What Makes a Binder Better Against a Coat F Domain Protein?

The target, a Coat F domain protein from Bacillota: MKRTQSRKPMSMDLEHMRMLHTEAIEQLDLMYTTLEAAEQATDTTRDSLDDISVNHWDAYMDIIQII
The starting binder, a small protein of 94 residues: DELLEILKLLYRLIKERRKEVEESKPDDELIKMFDSIEKRLIKLIEEYEKVSKSGKETAKKRKEKRKILKELIEAAKELRDAWEELIEIKKANQ

Where do the two meet? Two of the binder's helices do the work. Helix 1 lies along the target's W57, Y60, M61, I64 and I67. Helix 3 runs past the target's E39, E36, Y32, M31, L28, I25, H21, R18 and L14. So the site is a greasy strip with aromatic rings, acids at one end of the helix 3 side and a base, R18, towards the other. Everything here, structures and outcomes alike, is a model's prediction, and no experiment has checked it. Each candidate carries one or more swaps and is compared with the parent, the best design so far.

Rate E5R, R17Y and R66I together: predicted to help, hurt, or do nothing? They hurt, badly, by prediction. In the parent, E5 rests on the target's W57, R17 hydrogen-bonds to the backbone of I67, and R66 forms a salt bridge with E39. The candidate gets no reliable pose, so its new contacts can't be read. One inference is that uncharged I66 leaves the target's acids unanswered. The parent stays.

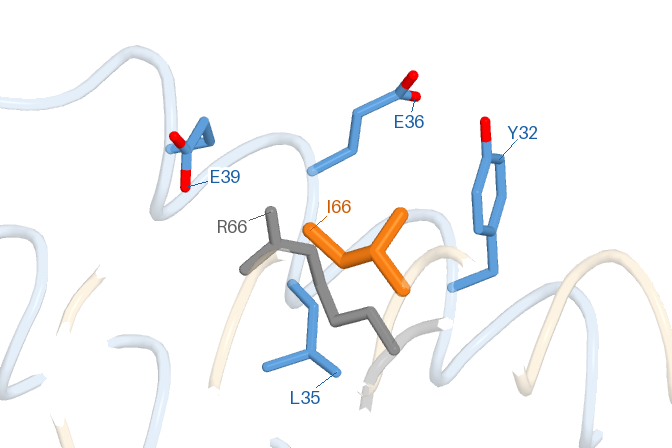
R66I on the binder, with the old side chain in gray, the new one in orange and the target's Y32, L35, E36 and E39 in blue. The close-ups each come from a single predicted structure, whose polar contacts are dashed; the discussion ignores those that don't recur across predictions.

What verdict would you give E5W, L10Y and E84N for binding the target? Unfavourable: predicted binding drops a long way. Binder E5 touches W57, L10 sits just within reach of Y60 and I64, and E84 pairs with the target's R18. Again the model settles on no dependable pose. N84 has no charge to offer R18, which may be part of the trouble, but three swaps came together.

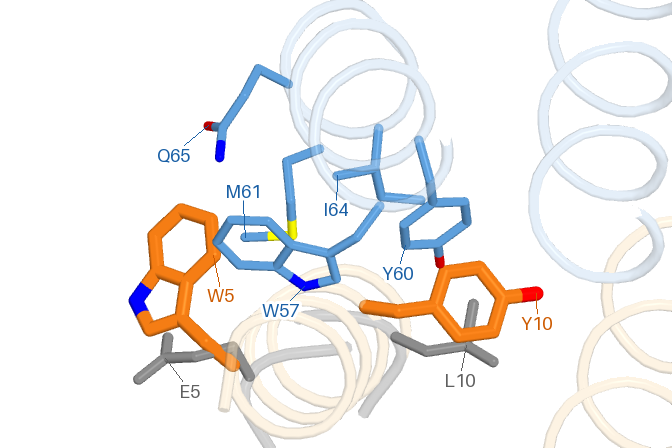
E5W and L10Y, laid onto the earlier design's pose, near the target's W57, Y60, M61, I64 and Q65.

Does the R66K, Q94E candidate enhance binding of the binder to the target? No, it is predicted to reduce it greatly. Yet K66 keeps every contact R66 had, including the salt bridge with E39, and residue 94 touches nothing before or after. What changes is the pose: binder E2 and E5 lose W57, while I45 and Y48 pick up contacts with W57, M61 and M31. The contacts show the shift but not its cause.

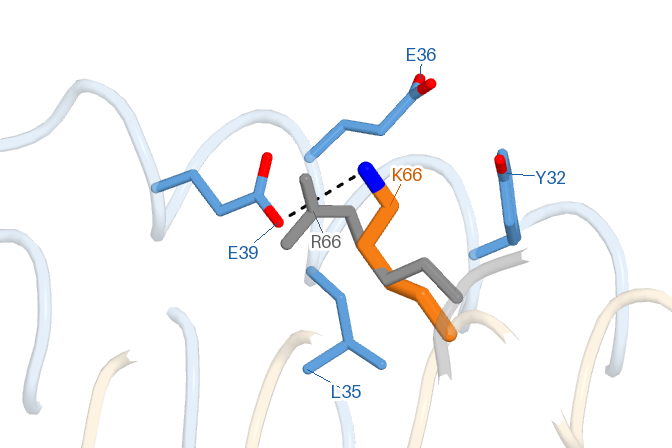
R66K on the binder, beside the target's Y32, L35, E36 and E39.

Rate L9F, A59D and K77Y: help, hurt, or neutral? Hurt, and by a large predicted margin. L9 rested on M61 and I64; F9 finds no lasting partner. Y77 still covers I25, as K77 did, and D59 meets nothing. The binder also shifts, so R62 loses its salt bridge with E39 and ends up near the target's R46. Two positive charges there should repel, a likely cost, though no one swap can be blamed.

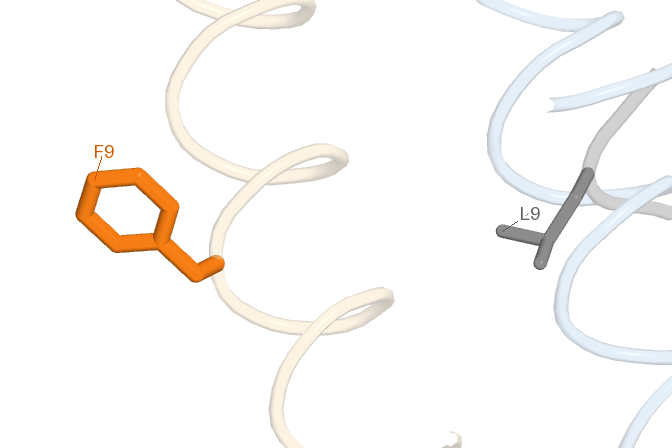
L9F, with the old binder laid onto the new pose; no target residue is close enough to be drawn.

What would you say of K70H, E84R and I87R? Unfavourable, with predicted binding far lower. In the parent, K70 lies on Y32, E84 pairs with R18, and I87 sits against L14. No trustworthy pose emerges for the candidate. The plainest inference is about charge: R84 would set a positive group facing the target's positive R18, where an acid had been.

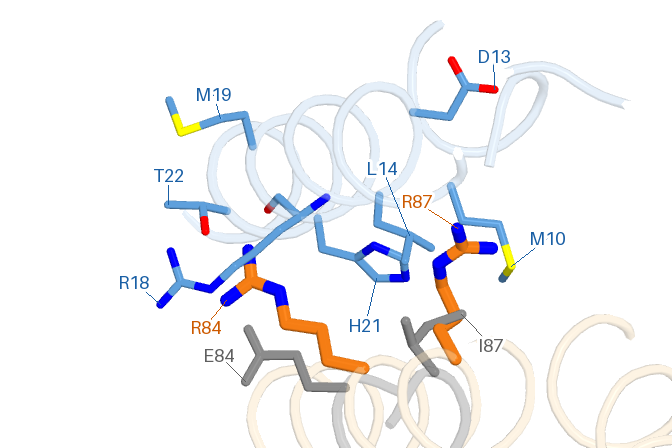
E84R and I87R, laid onto the earlier design's pose, near the target's M10, D13, L14, R18, M19, H21 and T22.

Does the E2R, E5R candidate bind the target better? Yes, it is predicted to be better. R2 keeps its backbone hydrogen bond to W57 and now lies on V54 as well as W57. R5 moves from W57 to M61. Two acids have become two bases beside a stretch of target that holds D58 and D62, so easing a charge clash is a fair inference. Both swaps are carried forward, and this candidate becomes the parent.

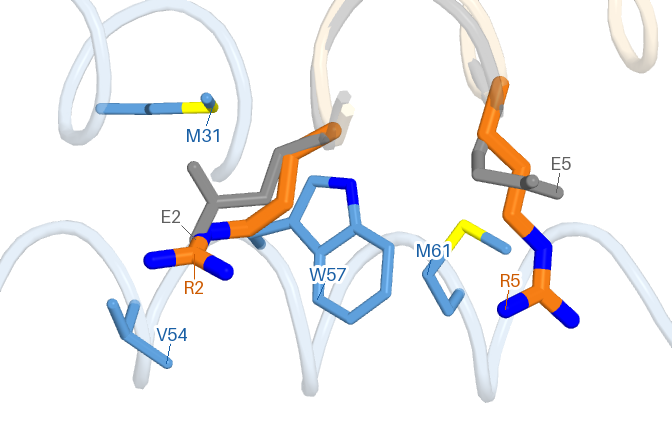
E2R and E5R on the binder, with the target's M31, V54, W57 and M61.

Now rate R2K, R62S and K77E. They hurt, and the predicted loss is large. K2 holds all of R2's contacts, and E77 still rests on I25. The visible break is at residue 62, where R62 had both packed against E39 and paired with its charge, and S62 reaches nothing steady. Short, uncharged serine cannot replace that salt bridge, which probably matters here.

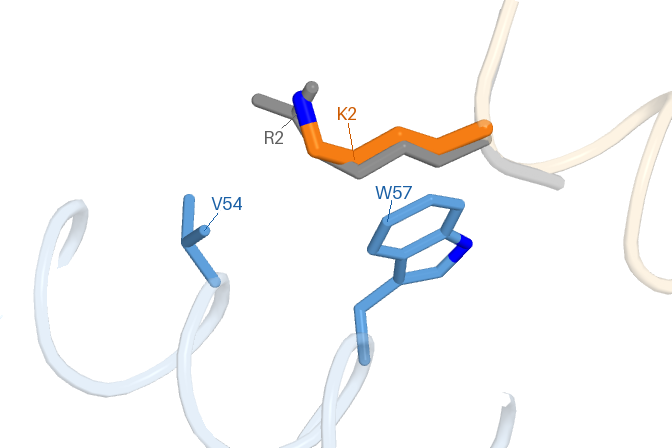
R2K on the binder, beside the target's V54 and W57.

What verdict for R2Y, R66I and I73R? Unfavourable; modelled binding falls steeply. R2 had held V54 and W57, R66 had held the Y32 to E39 stretch, and I73 had sat on L28. The model offers no pose it trusts. I73R would place a charge against an oily leucine, a poor match in general, but R66I is here too and the effects cannot be separated.

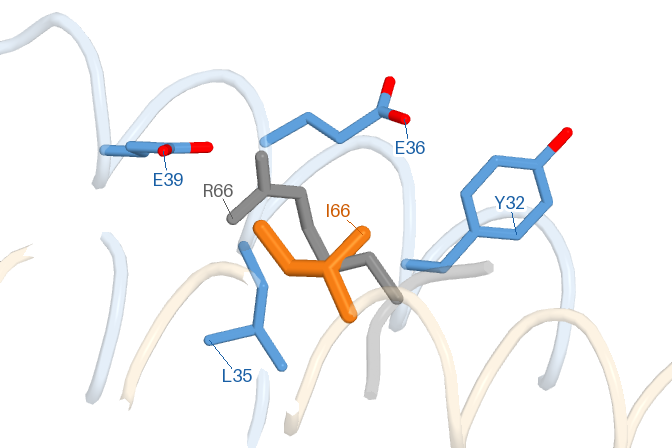
R66I on the binder, in the new parent's setting, near the target's Y32, L35, E36 and E39.

Does swapping in R17S, L69W and K70H enhance binding? No, the prediction is a large reduction. R17 loses the side chain that bonded to the backbone of I67, L69 had nestled on M31 and Y32, and K70 had lain on Y32. With no reliable pose, only the old contacts are informative. Tryptophan is much larger than leucine, so crowding at position 69 is one possible reason.

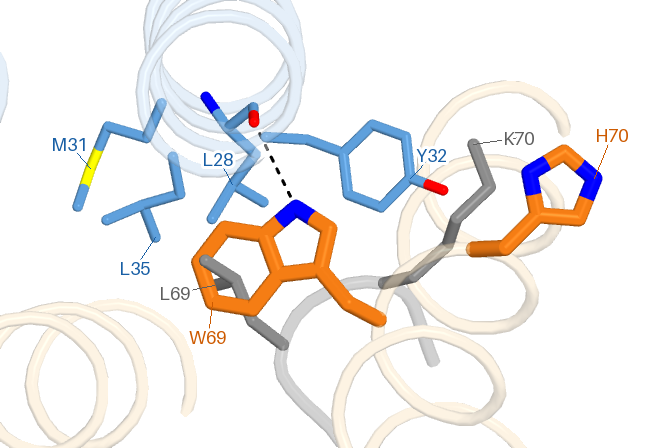
L69W and K70H on the binder, near the target's L28, M31, Y32 and L35.

Rate R5E, L13I and R17Y: help, hurt, or neutral? Neutral, by prediction. E5 goes back to W57 and leaves M61. I13 keeps I64 but drops I67. Y17 gives up the backbone of I67, then hydrogen-bonds to H21 and lies against it. Losses and gains look roughly balanced, which may be why little changes. The parent stays as it was.

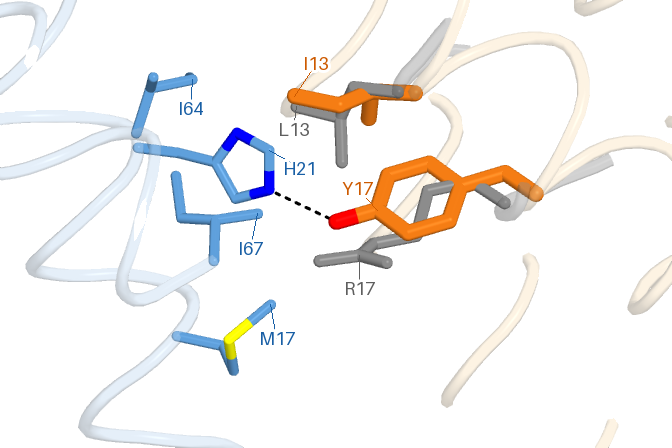
L13I and R17Y on the binder, with the target's M17, H21, I64 and I67.

What do you make of R2I with R17T? Unfavourable, with predicted binding well down. I2 still covers V54 and W57, but the backbone hydrogen bond to W57 is gone. T17 only grazes M17 and H21, and the link to I67 is lost. The helix shifts: L13 trades I67 for M17 and L20, and L9 leaves M61. Threonine is probably too short to do R17's job.

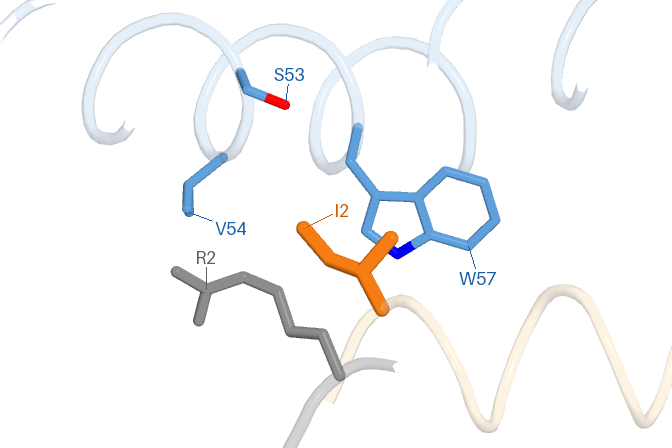
R2I on the binder, beside the target's S53, V54 and W57.

Does the L69F, K77N candidate improve on the parent? No, predicted binding is much reduced, and that is a puzzle. F69 touches more than L69 did, adding L28 and L35 to M31 and Y32, and N77 stays on I25. Elsewhere R5 lets go of M61 and W83 of L14. The bulkier ring may force small adjustments, but the contacts alone do not settle it.

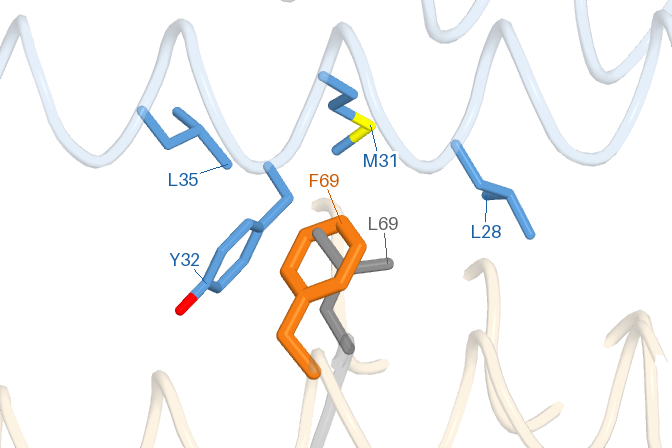
L69F on the binder, among the target's L28, M31, Y32 and L35.

Rate R2T, A76L and L79H. They hurt, again by a wide predicted margin, even though two of them gain contacts: L76 reaches A24 and I25, and H79 hydrogen-bonds to H21. T2, though, swaps V54 and W57 for M31. The pose moves, costing R5 its hold on M61, I6 on Y60 and L9 on I64. Threonine's short reach may contribute, but the three swaps are not separated.

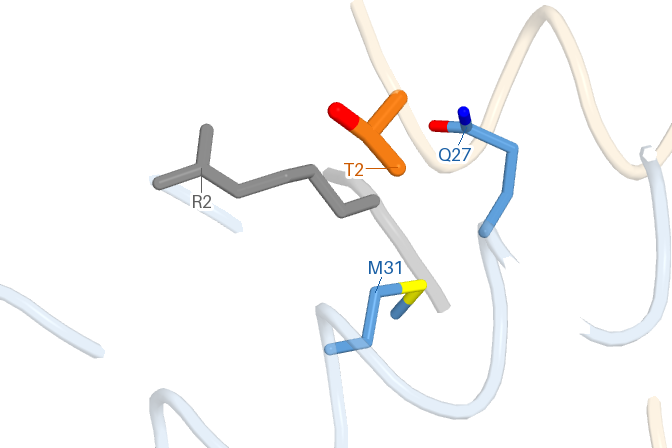
R2T, with the old binder laid onto the new pose, near the target's Q27 and M31.

What verdict would you give R2N, K70W and W83Q? Neutral; predicted binding is about level. N2 keeps W57 and the backbone bond but loses V54. W70 still sits on Y32. Q83 gives up L14 and R18, keeps M17, and hydrogen-bonds to H21 and to the backbone of I67. Polar glutamine seems able to trade packing for hydrogen bonds here. The parent is unchanged.

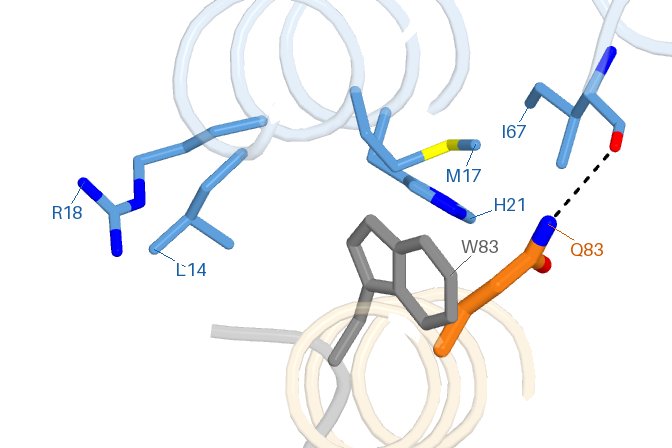
W83Q on the binder, with the target's L14, M17, R18, H21 and I67.

Does R17Y with K77N enhance binding? No, the model predicts a marked reduction. In the parent, R17 bonds to the backbone of I67 and K77 lies on I25; the candidate has no pose worth reading. Y17 was part of a neutral candidate earlier, so it is not plainly harmful by itself. Nothing in the contacts explains this fall.

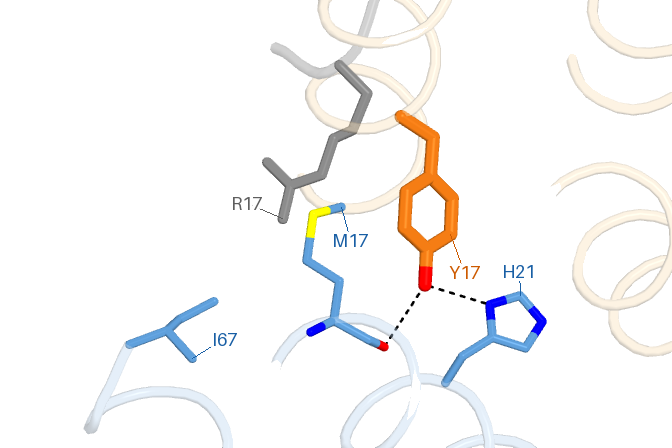
R17Y on the binder, beside the target's M17, H21 and I67.

Rate R17L and L69V: help, hurt, or neutral? Hurt, and heavily, by prediction. L17 comes only loosely near L14, and leucine's side chain cannot form the hydrogen bond R17 made to I67, a likely cost. V69 keeps M31 and Y32 and adds W57. R2 gains a salt bridge with D58 but loses its backbone bond to W57, while I6 leaves L28 and M31 for M61.

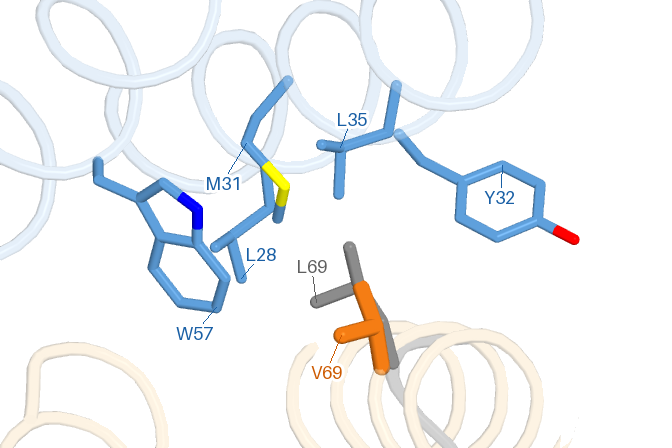
L69V on the binder, among the target's L28, M31, Y32, L35 and W57.

What verdict for L9D, R17Y and D28P? Favourable; predicted binding goes up. D9 gives up M61 but stays on I64 and hydrogen-bonds to Y60, and Y17 hydrogen-bonds to H21. P28, in helix 2, touches no target residue, as D28 did not. R12 also gains a bond to the backbone of I64, though R2 loses its backbone bond to W57. The polar partners at Y60 and H21 may help, but credit is shared. All three swaps carry forward into a new parent.

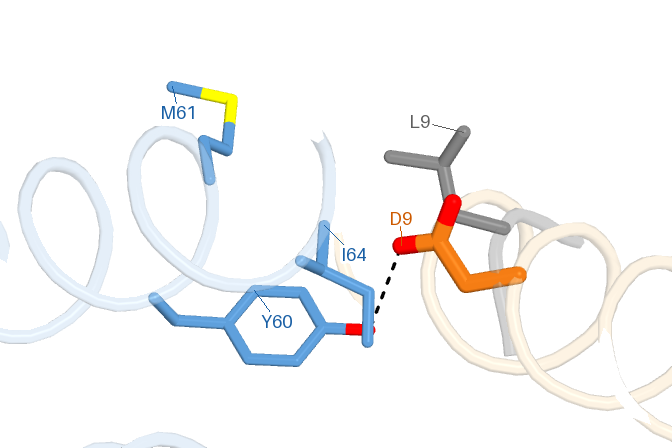
L9D on the binder, with the target's Y60, M61 and I64.

Does the D9N, R62Y, L69F candidate go further? No, predicted binding drops sharply. D9 had bonded to Y60, R62 had paired with E39, and L69 had sat on M31 and Y32. No dependable pose comes back. Y62 carries no charge to answer E39, a reasonable suspect, but three contact positions changed at once.

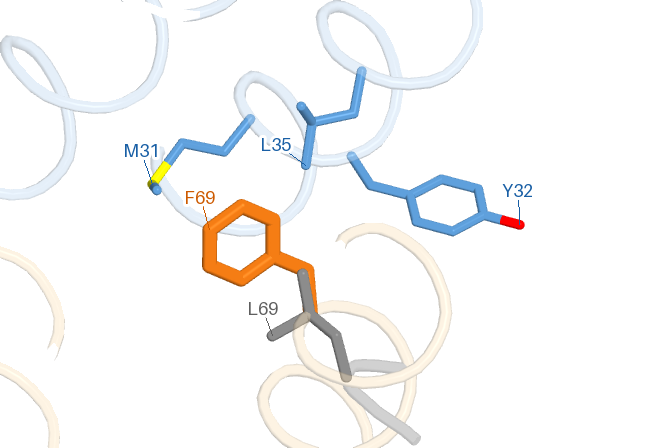
L69F on the binder, beside the target's M31, Y32 and L35.

Rate D9W with R80E. They hurt, with a large predicted loss. W9 spreads over H21, A24, Y60 and I64, but the hydrogen bond to Y60 is gone. E80 leaves H21, bonds to T22 and pairs with R18, while E84 loses its own salt bridge to R18. R12 and L13 also lose their holds on I64 and I67. More surface covered has not made up for the polar contacts lost, it seems.

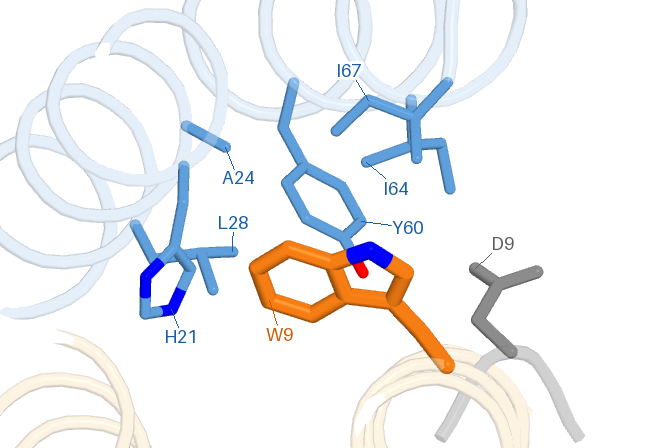
D9W on the binder, among the target's H21, A24, L28, Y60, I64 and I67.

So which design comes out on top? The one carrying E2R, E5R, L9D, R17Y and D28P, predicted to be far better than the start.

The best design: DRLLRILKDLYRLIKEYRKEVEESKPDPELIKMFDSIEKRLIKLIEEYEKVSKSGKETAKKRKEKRKILKELIEAAKELRDAWEELIEIKKANQ

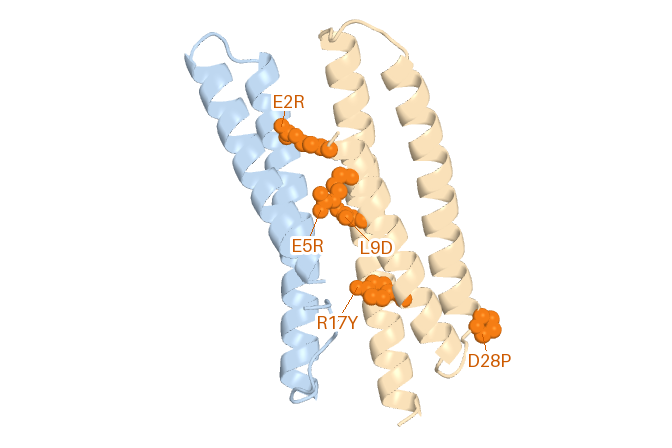
The whole complex, target in pale blue and binder in pale orange, with the side chains that differ from the start as orange spheres.

What, then, does this target want from a binder? The predictions favor basic residues at positions 62 and 66, facing E39, and arginine is the safest choice: every candidate that changed either one fell, even with lysine at 66. They favor an acid at 84 for R18, and plain leucine at 69 on M31 and Y32, since phenylalanine, tryptophan and valine all came with losses. Keep I73 and I87 oily against L28 and L14.

On helix 1, arginines at 2 and 5 suit the surface around W57 and M61, though they were tested as a pair. Aspartate at 9 and tyrosine at 17 offer polar partners to Y60 and H21, but they arrived together with D28P, and Y17 also appeared in candidates that failed. Serine, threonine and leucine at 17 all went with losses.

Some positions look more forgiving: W83Q and K70W sat in a neutral candidate. K77 is less clear, because its replacements kept I25 wherever a pose could be read, yet every such candidate fell. What to avoid is a like charge facing R18, a lost charge facing E39, and the belief that more contact always means better binding. Most swaps came in groups, so these remain leanings, not rules.